Mutating a nanobody against a Sulfitobacter STAS/SEC14 domain-containing protein

Target sequence, possibly a single domain of the protein: MIAIEELAPQTLRLHLTGNIAATDLDVLEARLDPYLADEGSVNAVIELSEPSQMDCPTAENAVSQRLLAQLDKLGRVAIVGGQDALPDFVQALDAIMPPGQLGHFDLSEWQTAQHFASGPH

Starting nanobody (VHH): QVQLQESGGGLVQAGGSLRLSCAASGSTSNIFFMGWYRQAPGKEREQVAGIFSGGWTHYADSVKGRFTISRDNDTVYLQMNSLKPEDTAVYYCAAKFRVDNWYSLRNYYWGQGTQVTVSS

This is the structural model for those sequences.
């Protein structure tokens, strides 16, 4: 499941819990489209509340591929949570994003995470 | 320890093709991702293409449709077609390991680079 809310202009909160379905990705894509129009950008705070069973991206895993392709369109991304369980999709996102655009934060660092995601400061 | 050895760089005319190779040796079992990166003089390093251990591939927009990344065991290839003068750069191979925790996330190994020059 993906819960989506706007934290600030050009910054979304994505809350990932449990399994991610194709319908979750349809909603995410529809929510991103207005921000990405006219060569726009949008940033995100991605909150992990439960271990996610996201497989390593493969040619046959269309959901994982599609999620990563959507997240790769984001500007700055702050990951919040994920203490002892590091989902493969987070490691994959780290591999494809430019240096300095992905950050990781503990739950106690929420405000720092939001500032990281919201801009260069 | 992992060592990466690049090969296949050189001089080519615009519109031509080159194939780069990157052979990984040593402790390769935990390699999660292998990628090609490039750096032109006066510019920042950028990712060109990558391939995950599960076979998924990722490309920079500037090379989509012209470049193809592939893997055979611990050797990764970059087929570069329709080369342009803007593709002139030093090309680096990199390997990223799967890790258990956030503090080890940036465990990359880099090759020494191979020069690609595309003349107009």
């Amino acid at each position: 499941m993906i819960a989506i809310e706007e934290l600030a202009p050009q910054t979304l909160r994505l809350h990932l819990t449990g399994n991610i379905a194709a319908t979750d990705l349809d909603v995410l894509e529809a929510r991103l489209d207005p921000y990405l129009a006219d060569e726009g950008s949008v940033n995100a705070v991605i909150e992990l509340s439960e271990p996610s069973q996201m497989d390593c991206p493969t040619a046959e895993n269309a959901v994982s591929q599609r999620l990563l392709a959507q997240l790769d369109k984001l500007g700055r991304v702050a990951i919040v949570g994920g203490q002892d369980a590091l989902p493969d999709f987070v490691q994959a996102l780290d591999a494809i994003m430019p240096p300095g655009q992905l950050g990781h934060f503990d739950l106690s660092e929420w405000q720092t995470a939001q500032h990281f995601a919201s801009g260069p400061h | 320890q992992v060592q990466l050895q690049e090969s296949g760089g050189g001089l080519v005319q615009a519109g031509g093709s080159l194939r780069l190779s990157c052979a990984a040796s040593g402790s390769t079992s935990n390699i999660f991702f292998m990628g090609w990166y490039r750096q032109a003089p006066g510019k920042e390093r950028e990712q060109v293409a990558g391939i995950f251990s599960g076979g998924w591939t990722h490309y920079a927009d500037s090379v989509k449709g012209r470049f193809t990344i592939s893997r055979d065991n611990d050797t990764v290839y970059l087929q570069m077609n329709s080369l342009k003068p803007e593709d002139t750069a030093v090309y680096y191979c990199a390997a990223k390991f799967r890790v258990d925790n956030w503090y080890s996330l940036r465990n990359y190994y880099w090759g020494q680079g191979t020069q690609v020059t595309v003349s107009s």

The site centres on a helical stretch of the target from D88 to I96, where small and hydrophobic side chains sit beside acidic ones. Binder F32, F33 and F52 gather around target A92, A95 and I96, while binder K96 and R106 form salt bridges with target D94. On one flank, binder W56 lies against target Q65 and L68. On the other, binder W102 meets target I79, L86, V90 and H104. Numbering is sequential along each chain and follows no antibody scheme.

Every structure and binding outcome here comes from computation rather than experiment. Each candidate is made from, and compared with, the best design so far, called the parent.

Once S53->T + D100->E + Y108->I is introduced, the binder is predicted to bind about as before. In CDR3, E100 gains a hydrogen bond to target L86, but it runs between backbones and does not use the longer side chain. T53 and I108 lose contacts that were already faint, and elsewhere binder R106 loses its salt bridge to target D94. The gains and losses may roughly cancel, and the starting design remains the parent.

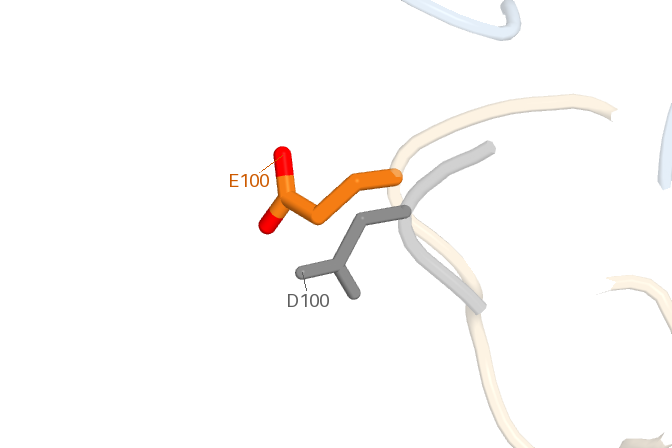
D100->E, with the old side chain gray and the new one orange; target residues, blue in the close-ups, are too distant to be drawn here. Each close-up shows one of several predicted models, with close polar atoms joined by dashes; some don't hold up in repeat predictions, and the text doesn't count them.

Introduced into the binder, F32->H + W56->F gives a lower predicted affinity. In CDR1, F32 packs against target C56, Q91 and A92, whereas the more polar histidine keeps only Q91. In CDR2, the smaller ring at 56 retains target P57, Q65 and L68 but lets go of T58 and I96. Lost packing is a plausible cause, though the two mutations cannot be separated.

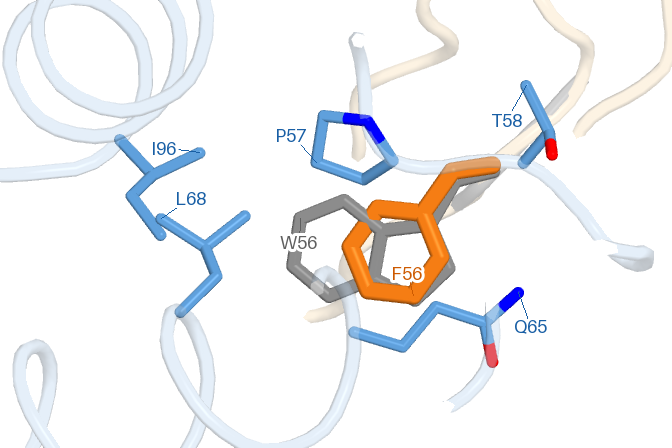
W56->F beside target P57, T58, Q65, L68 and I96.

The short version for G54->S + D100->N: likely no change in predicted binding. Glycine 54 in CDR2 only grazes the target, and serine adds a hydrogen bond to the backbone of target P57 and some packing against T58. N100 stays marginal, just brushing target L86. An extra bond at the rim may be worth little because water can satisfy the same groups. Neither mutation is kept.

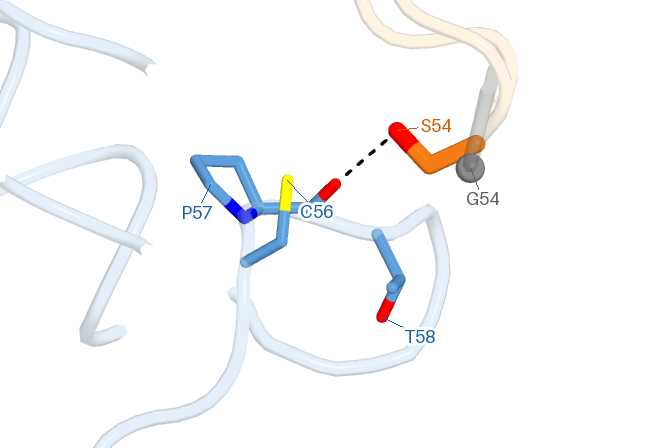
G54->S with target C56, P57 and T58.

With F52->L + Y108->R in place, the binder is predicted to hold the target more loosely. F52 in CDR2 covers target A92, A95 and I96; leucine keeps A92 but otherwise turns to C56 and P57. R108 gains hydrogen bonds to the backbone of target D94 and A95, while binder R106 loses its salt bridge. The new polar contacts apparently fail to repay these losses, and a flat ring may simply cover the helix better.

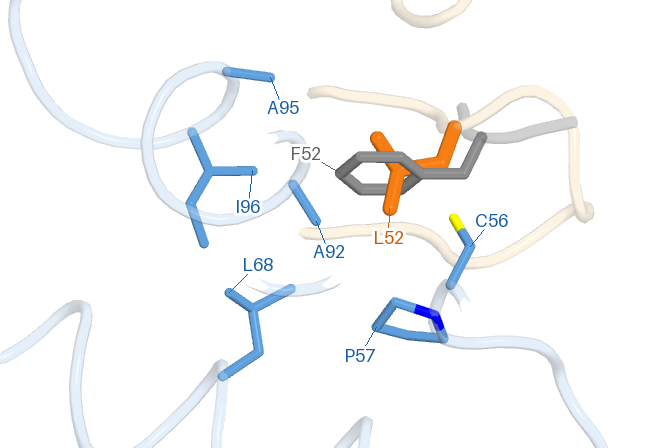
F52->L among target C56, P57, L68, A92, A95 and I96.

Built into the parent, F33->L + H58->N + L105->M gives a predicted affinity that is severely compromised. The candidate has no reliable pose, so only the old contacts can be read. F33 in CDR1 rests on target A95, framework H58 hydrogen bonds to target D72 and touches I96, and L105 in CDR3 lies against target Q91 and D94. Disturbing all these supports together may be too much.

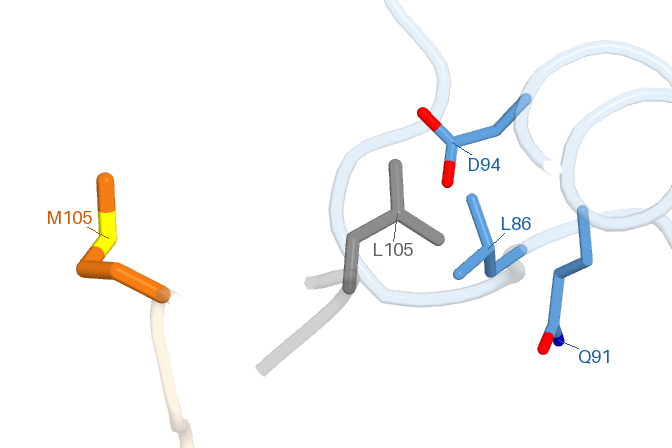
L105->M laid onto the parent's pose, with target L86, Q91 and D94.

The short version for G54->N + D100->N: worse predicted binding. N54 finds no stable partner where glycine skimmed target C56 through A59, and N100 remains as peripheral as the aspartate. The same D100->N was tolerated alongside serine at 54, which points to asparagine at 54 as the difference. Its larger side chain may fit the turn poorly, although the contacts say little about why.

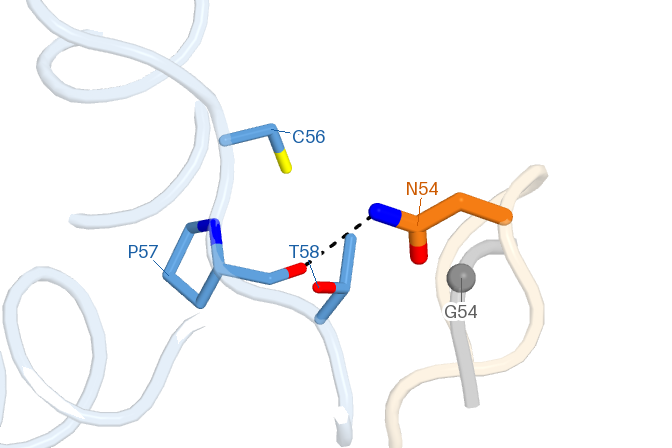
G54->N near target C56, P57 and T58.

Once F32->M + Y108->G is made, the binder is predicted to bind far more loosely. No dependable pose emerges. Methionine replaces the ring that covered target C56, Q91 and A92 with a flexible chain, and glycine removes the side chain at 108 altogether. Y108 hardly reaches the target, so any cost there might come from a less well supported CDR3.

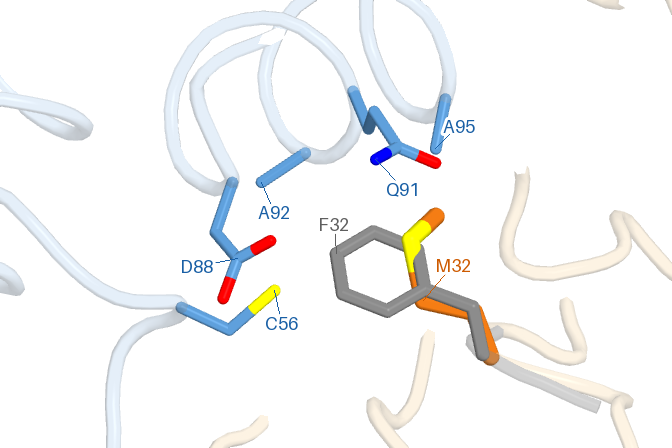
F32->M with target C56, D88, Q91, A92 and A95.

Introduced into CDR3, K96->Y + V99->Y + R106->H gives a predicted affinity that is roughly conserved. Y96 and H106 replace the salt bridges to target D94 with hydrogen bonds, and Y99 trades a backbone hydrogen bond for packing against target L86 and Q91. Binder F33 also picks up target I96. D94 seems able to accept neutral polar partners, at least with these other gains. The parent is unchanged.

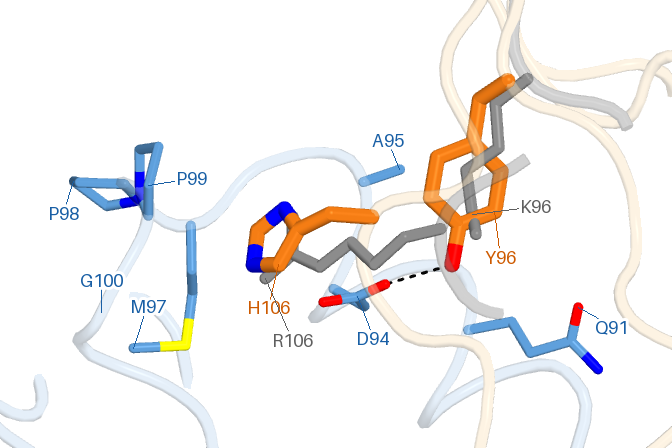
R106->H and K96->Y around target Q91, D94, A95 and M97 through G100.

The short version for F33->W + F52->M + W56->R: much worse predicted binding. The binder can no longer be placed with confidence. In the parent, these aromatic residues cover a largely nonpolar surface that includes target L68, A92, A95 and I96. Extra bulk at 33, a lost ring at 52 and a charge at 56 could each disrupt that fit.

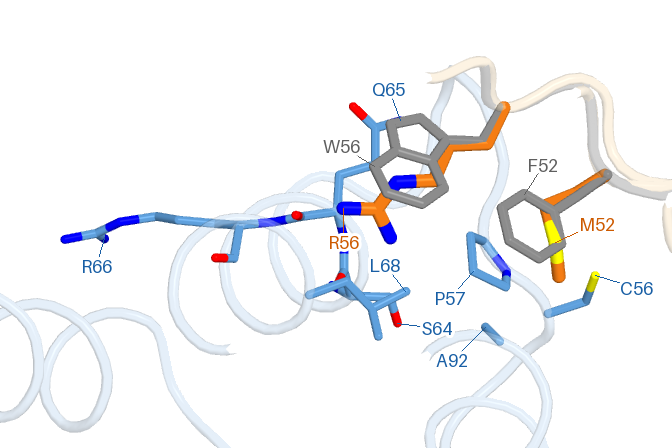
W56->R and F52->M laid onto the parent's pose, near target P57, Q65, R66, L68 and A92.

With R106->H + Y108->D in place, the binder is expected to bind much more weakly. There is no trustworthy pose to inspect. H106 was tolerated in an earlier combination, so suspicion falls on D108 or on the pairing: a positive partner of target D94 disappears just as a negative charge arrives nearby. Repulsion is a reasonable but untested explanation.

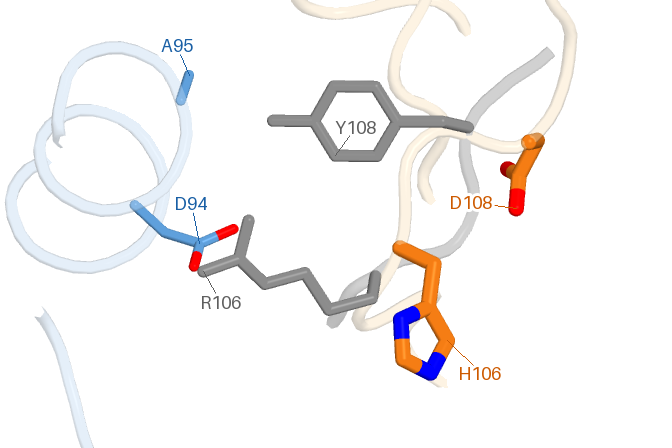
R106->H and Y108->D laid onto the parent's pose, beside target D94 and A95.

Introduced together, G54->D + G55->Y + H58->N give a compromised predicted affinity. The binder moves to a different pose, with D54 hydrogen bonding to target H115, N58 against target Q111, and Y55 without a lasting contact. The link from binder H58 to target D72 and I96 is gone. Losing that link, or replacing glycines that may shape the CDR2 turn, could explain the move.

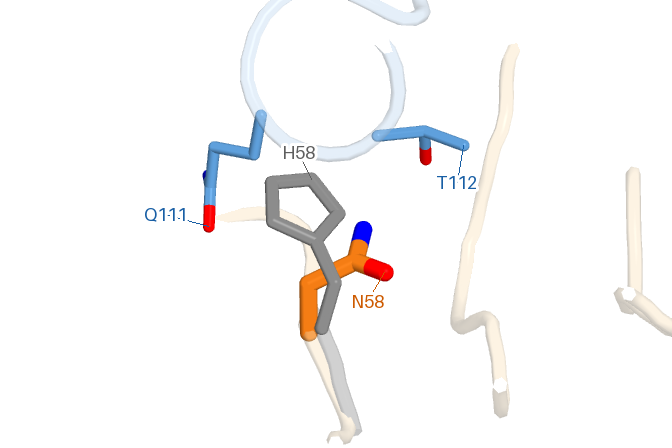
H58->N with target Q111 and T112, the parent laid onto the candidate's pose.

The short version for W56->M + D100->T: better predicted binding. Methionine keeps target Q65 and L68 while giving up P57, T58 and I96. Its neighbours fill in, with binder F33 reaching target I96 and binder F52 reaching target L68, so a slimmer hydrophobic side chain may let them settle closer. T100 only brushes target L86, but removing a negative charge near target D84 could also help. Both mutations carry forward in the new parent.

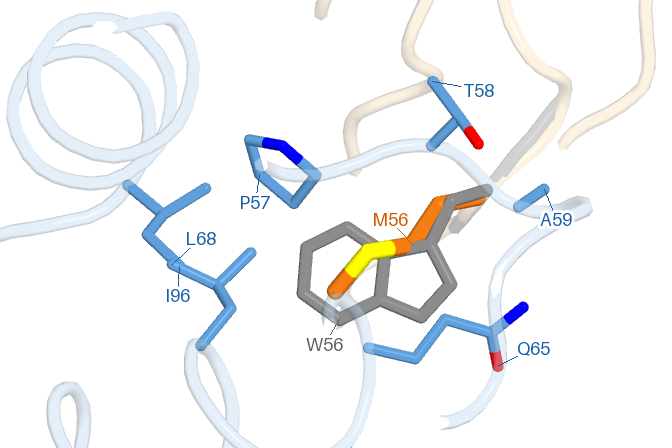
W56->M with target P57, T58, A59, Q65, L68 and I96.

Once N30->S + R106->H + Y108->W is added, the binder is predicted to bind more tightly. H106 exchanges the salt bridge to target D94 for a hydrogen bond and packs against target L102. W108 rests on target A95, which tyrosine scarcely reached, while position 30 stays out of contact. Binder W102 also regains a hydrogen bond to the backbone of target G82 and meets P87, and binder L105 reaches target V90. CDR3 appears to seat better as a whole, though no single mutation can take the credit. This candidate becomes the parent.

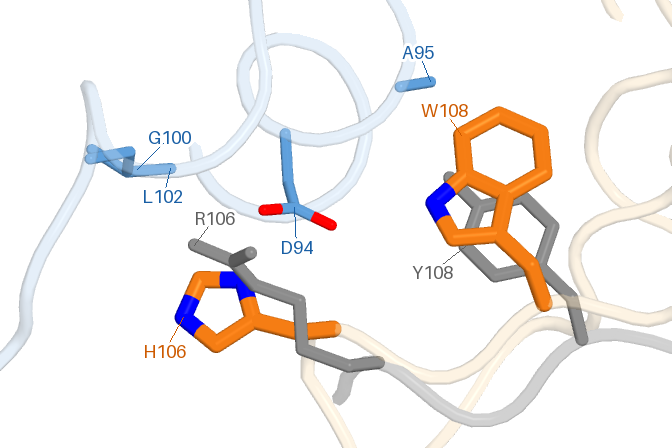
R106->H and Y108->W with target D94, A95, G100 and L102.

Introduced into this parent, G54->E + L105->Y gives a sharply reduced predicted affinity. L105 sits among target L86, V90, Q91 and D94, and tyrosine holds none of them. E54 has no stable contact either. Binder W102 and H106 also lose their hydrogen bonds to target G82 and D94, respectively, suggesting that the larger ring does not fit and displaces the surrounding loop.

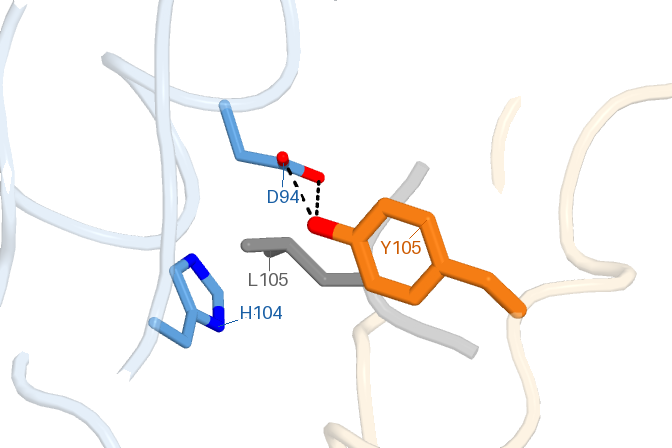
L105->Y with target D94 and H104, the parent laid onto the candidate's pose.

The short version for F97->Y + L105->I: weaker predicted binding. Y97 remains at the fringe of target Q91, and I105 touches the same target residues as leucine, so their own contacts do not explain the drop. Nearby, however, binder W102 loses packing against target G82 and P87. Branching closer to the backbone at 105, or the added hydroxyl at 97, may nudge the loop.

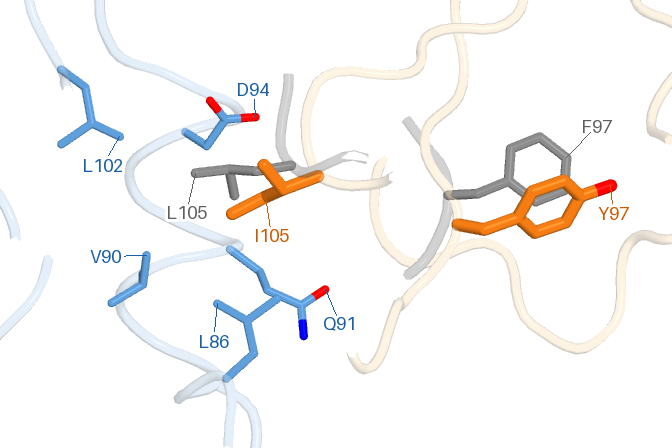
L105->I and F97->Y with target L86, V90, Q91, D94 and L102.

With F32->L + F52->S + K96->Y in place, the modelled binding is far looser. No convincing pose is found. In the parent, F32 covers target Q91 and A92, F52 spans target L68, A92, A95 and I96, and K96 pairs with target D94. Y96 was tolerated in another setting, so the lost rings are the likelier cause, particularly with a small polar serine facing a hydrophobic patch.

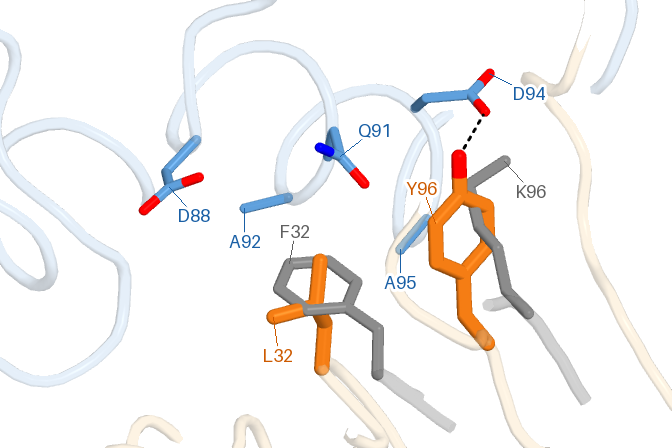
K96->Y and F32->L with target D88, Q91, A92, D94 and A95.

Introduced into the binder, M56->W + V99->R gives a lower computed affinity. The restored tryptophan reaches only target Q65 and L68, as methionine does. R99 keeps the backbone hydrogen bond to target Q91 and adds packing and a salt bridge to target D94. Meanwhile, binder W102 shifts from target I79 and G82 toward target D94, L102 and G103. The new salt bridge apparently cannot offset that shift, the returning bulk at 56, or both.

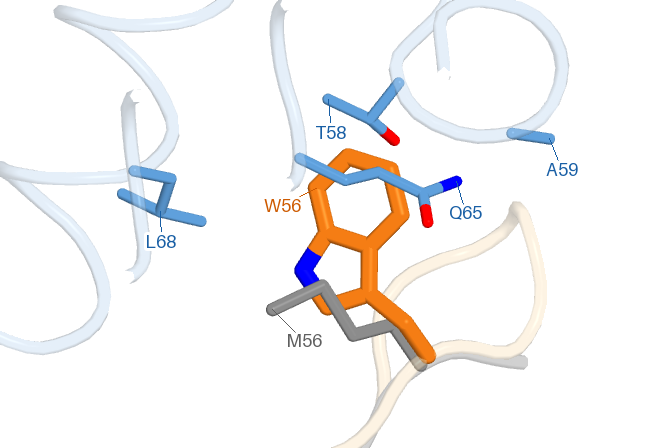
M56->W beside target T58, A59, Q65 and L68.

The short version for F33->W + L105->S + H106->F: far worse predicted binding. W33 keeps target A95 but loses I96, and neither S105 nor F106 holds on to the target. Serine is probably too small and polar to replace leucine, and the phenylalanine side chain cannot hydrogen bond to target D94. The losses extend to both flanks, as binder H58 releases target D72 and binder W102 leaves target I79. The parent stays.

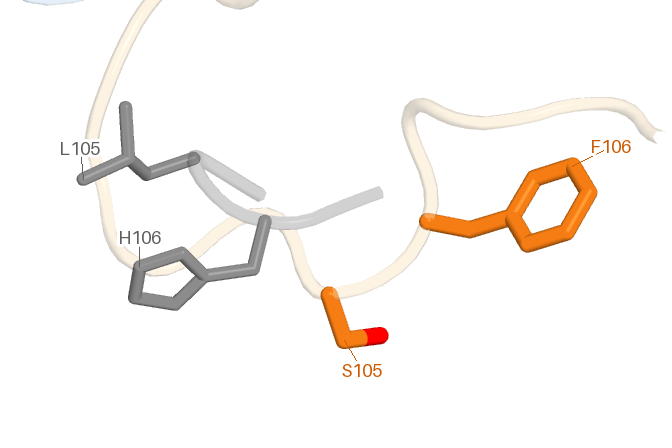
L105->S and H106->F, the parent laid onto the candidate's pose, with no target residue near enough to draw.

The best design overall carries N30->S + W56->M + D100->T + R106->H + Y108->W. It is predicted to bind better than the start, with moderate confidence in the modelled interface.

Final sequence: QVQLQESGGGLVQAGGSLRLSCAASGSTSSIFFMGWYRQAPGKEREQVAGIFSGGMTHYADSVKGRFTISRDNDTVYLQMNSLKPEDTAVYYCAAKFRVTNWYSLHNWYWGQGTQVTVSS

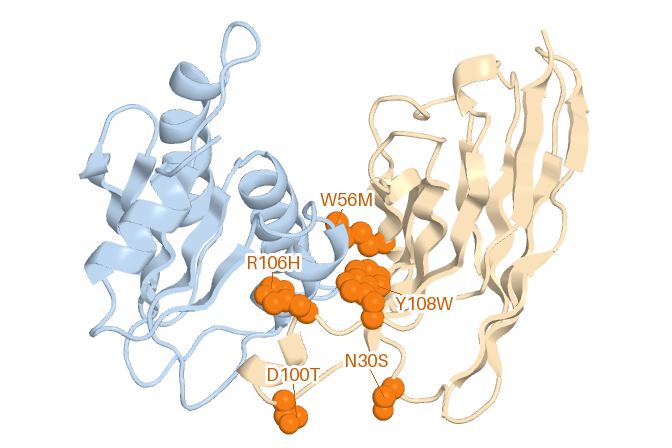
The final complex, with the target pale blue, the binder pale orange and the side chains that differ from the start as orange spheres.

The predictions favor a binder that covers target A92, A95 and I96 with aromatic rings, here F32, F33 and F52. Beside them they favor a flexible hydrophobic residue at 56, against target Q65 and L68, a gain seen together with neutral T100. Polar contacts frame this core: binder H58 to target D72, binder R98 to target D88, binder Q47 to the backbone of target A95, and the backbone of binder V99 to target Q91. Q47 and R98 are never mutated, so their value is inferred from contacts alone.

In CDR3, the predictions favor leucine at 105 and a W102, also never mutated, that stays seated against target I79, G82, L86, P87 and V90. Target D94 is suited by positive or hydrogen-bonding partners such as binder K96 and H106, with a large aromatic residue at 108 over target A95. The predictions go against combinations that replace the core phenylalanines, H58 or L105, put asparagine or an acid at 54, or put glycine or aspartate at 108. Since every candidate changes several residues, these preferences are inferences, but an added hydrogen bond or salt bridge repeatedly fails to improve predicted binding when existing packing is lost along with it.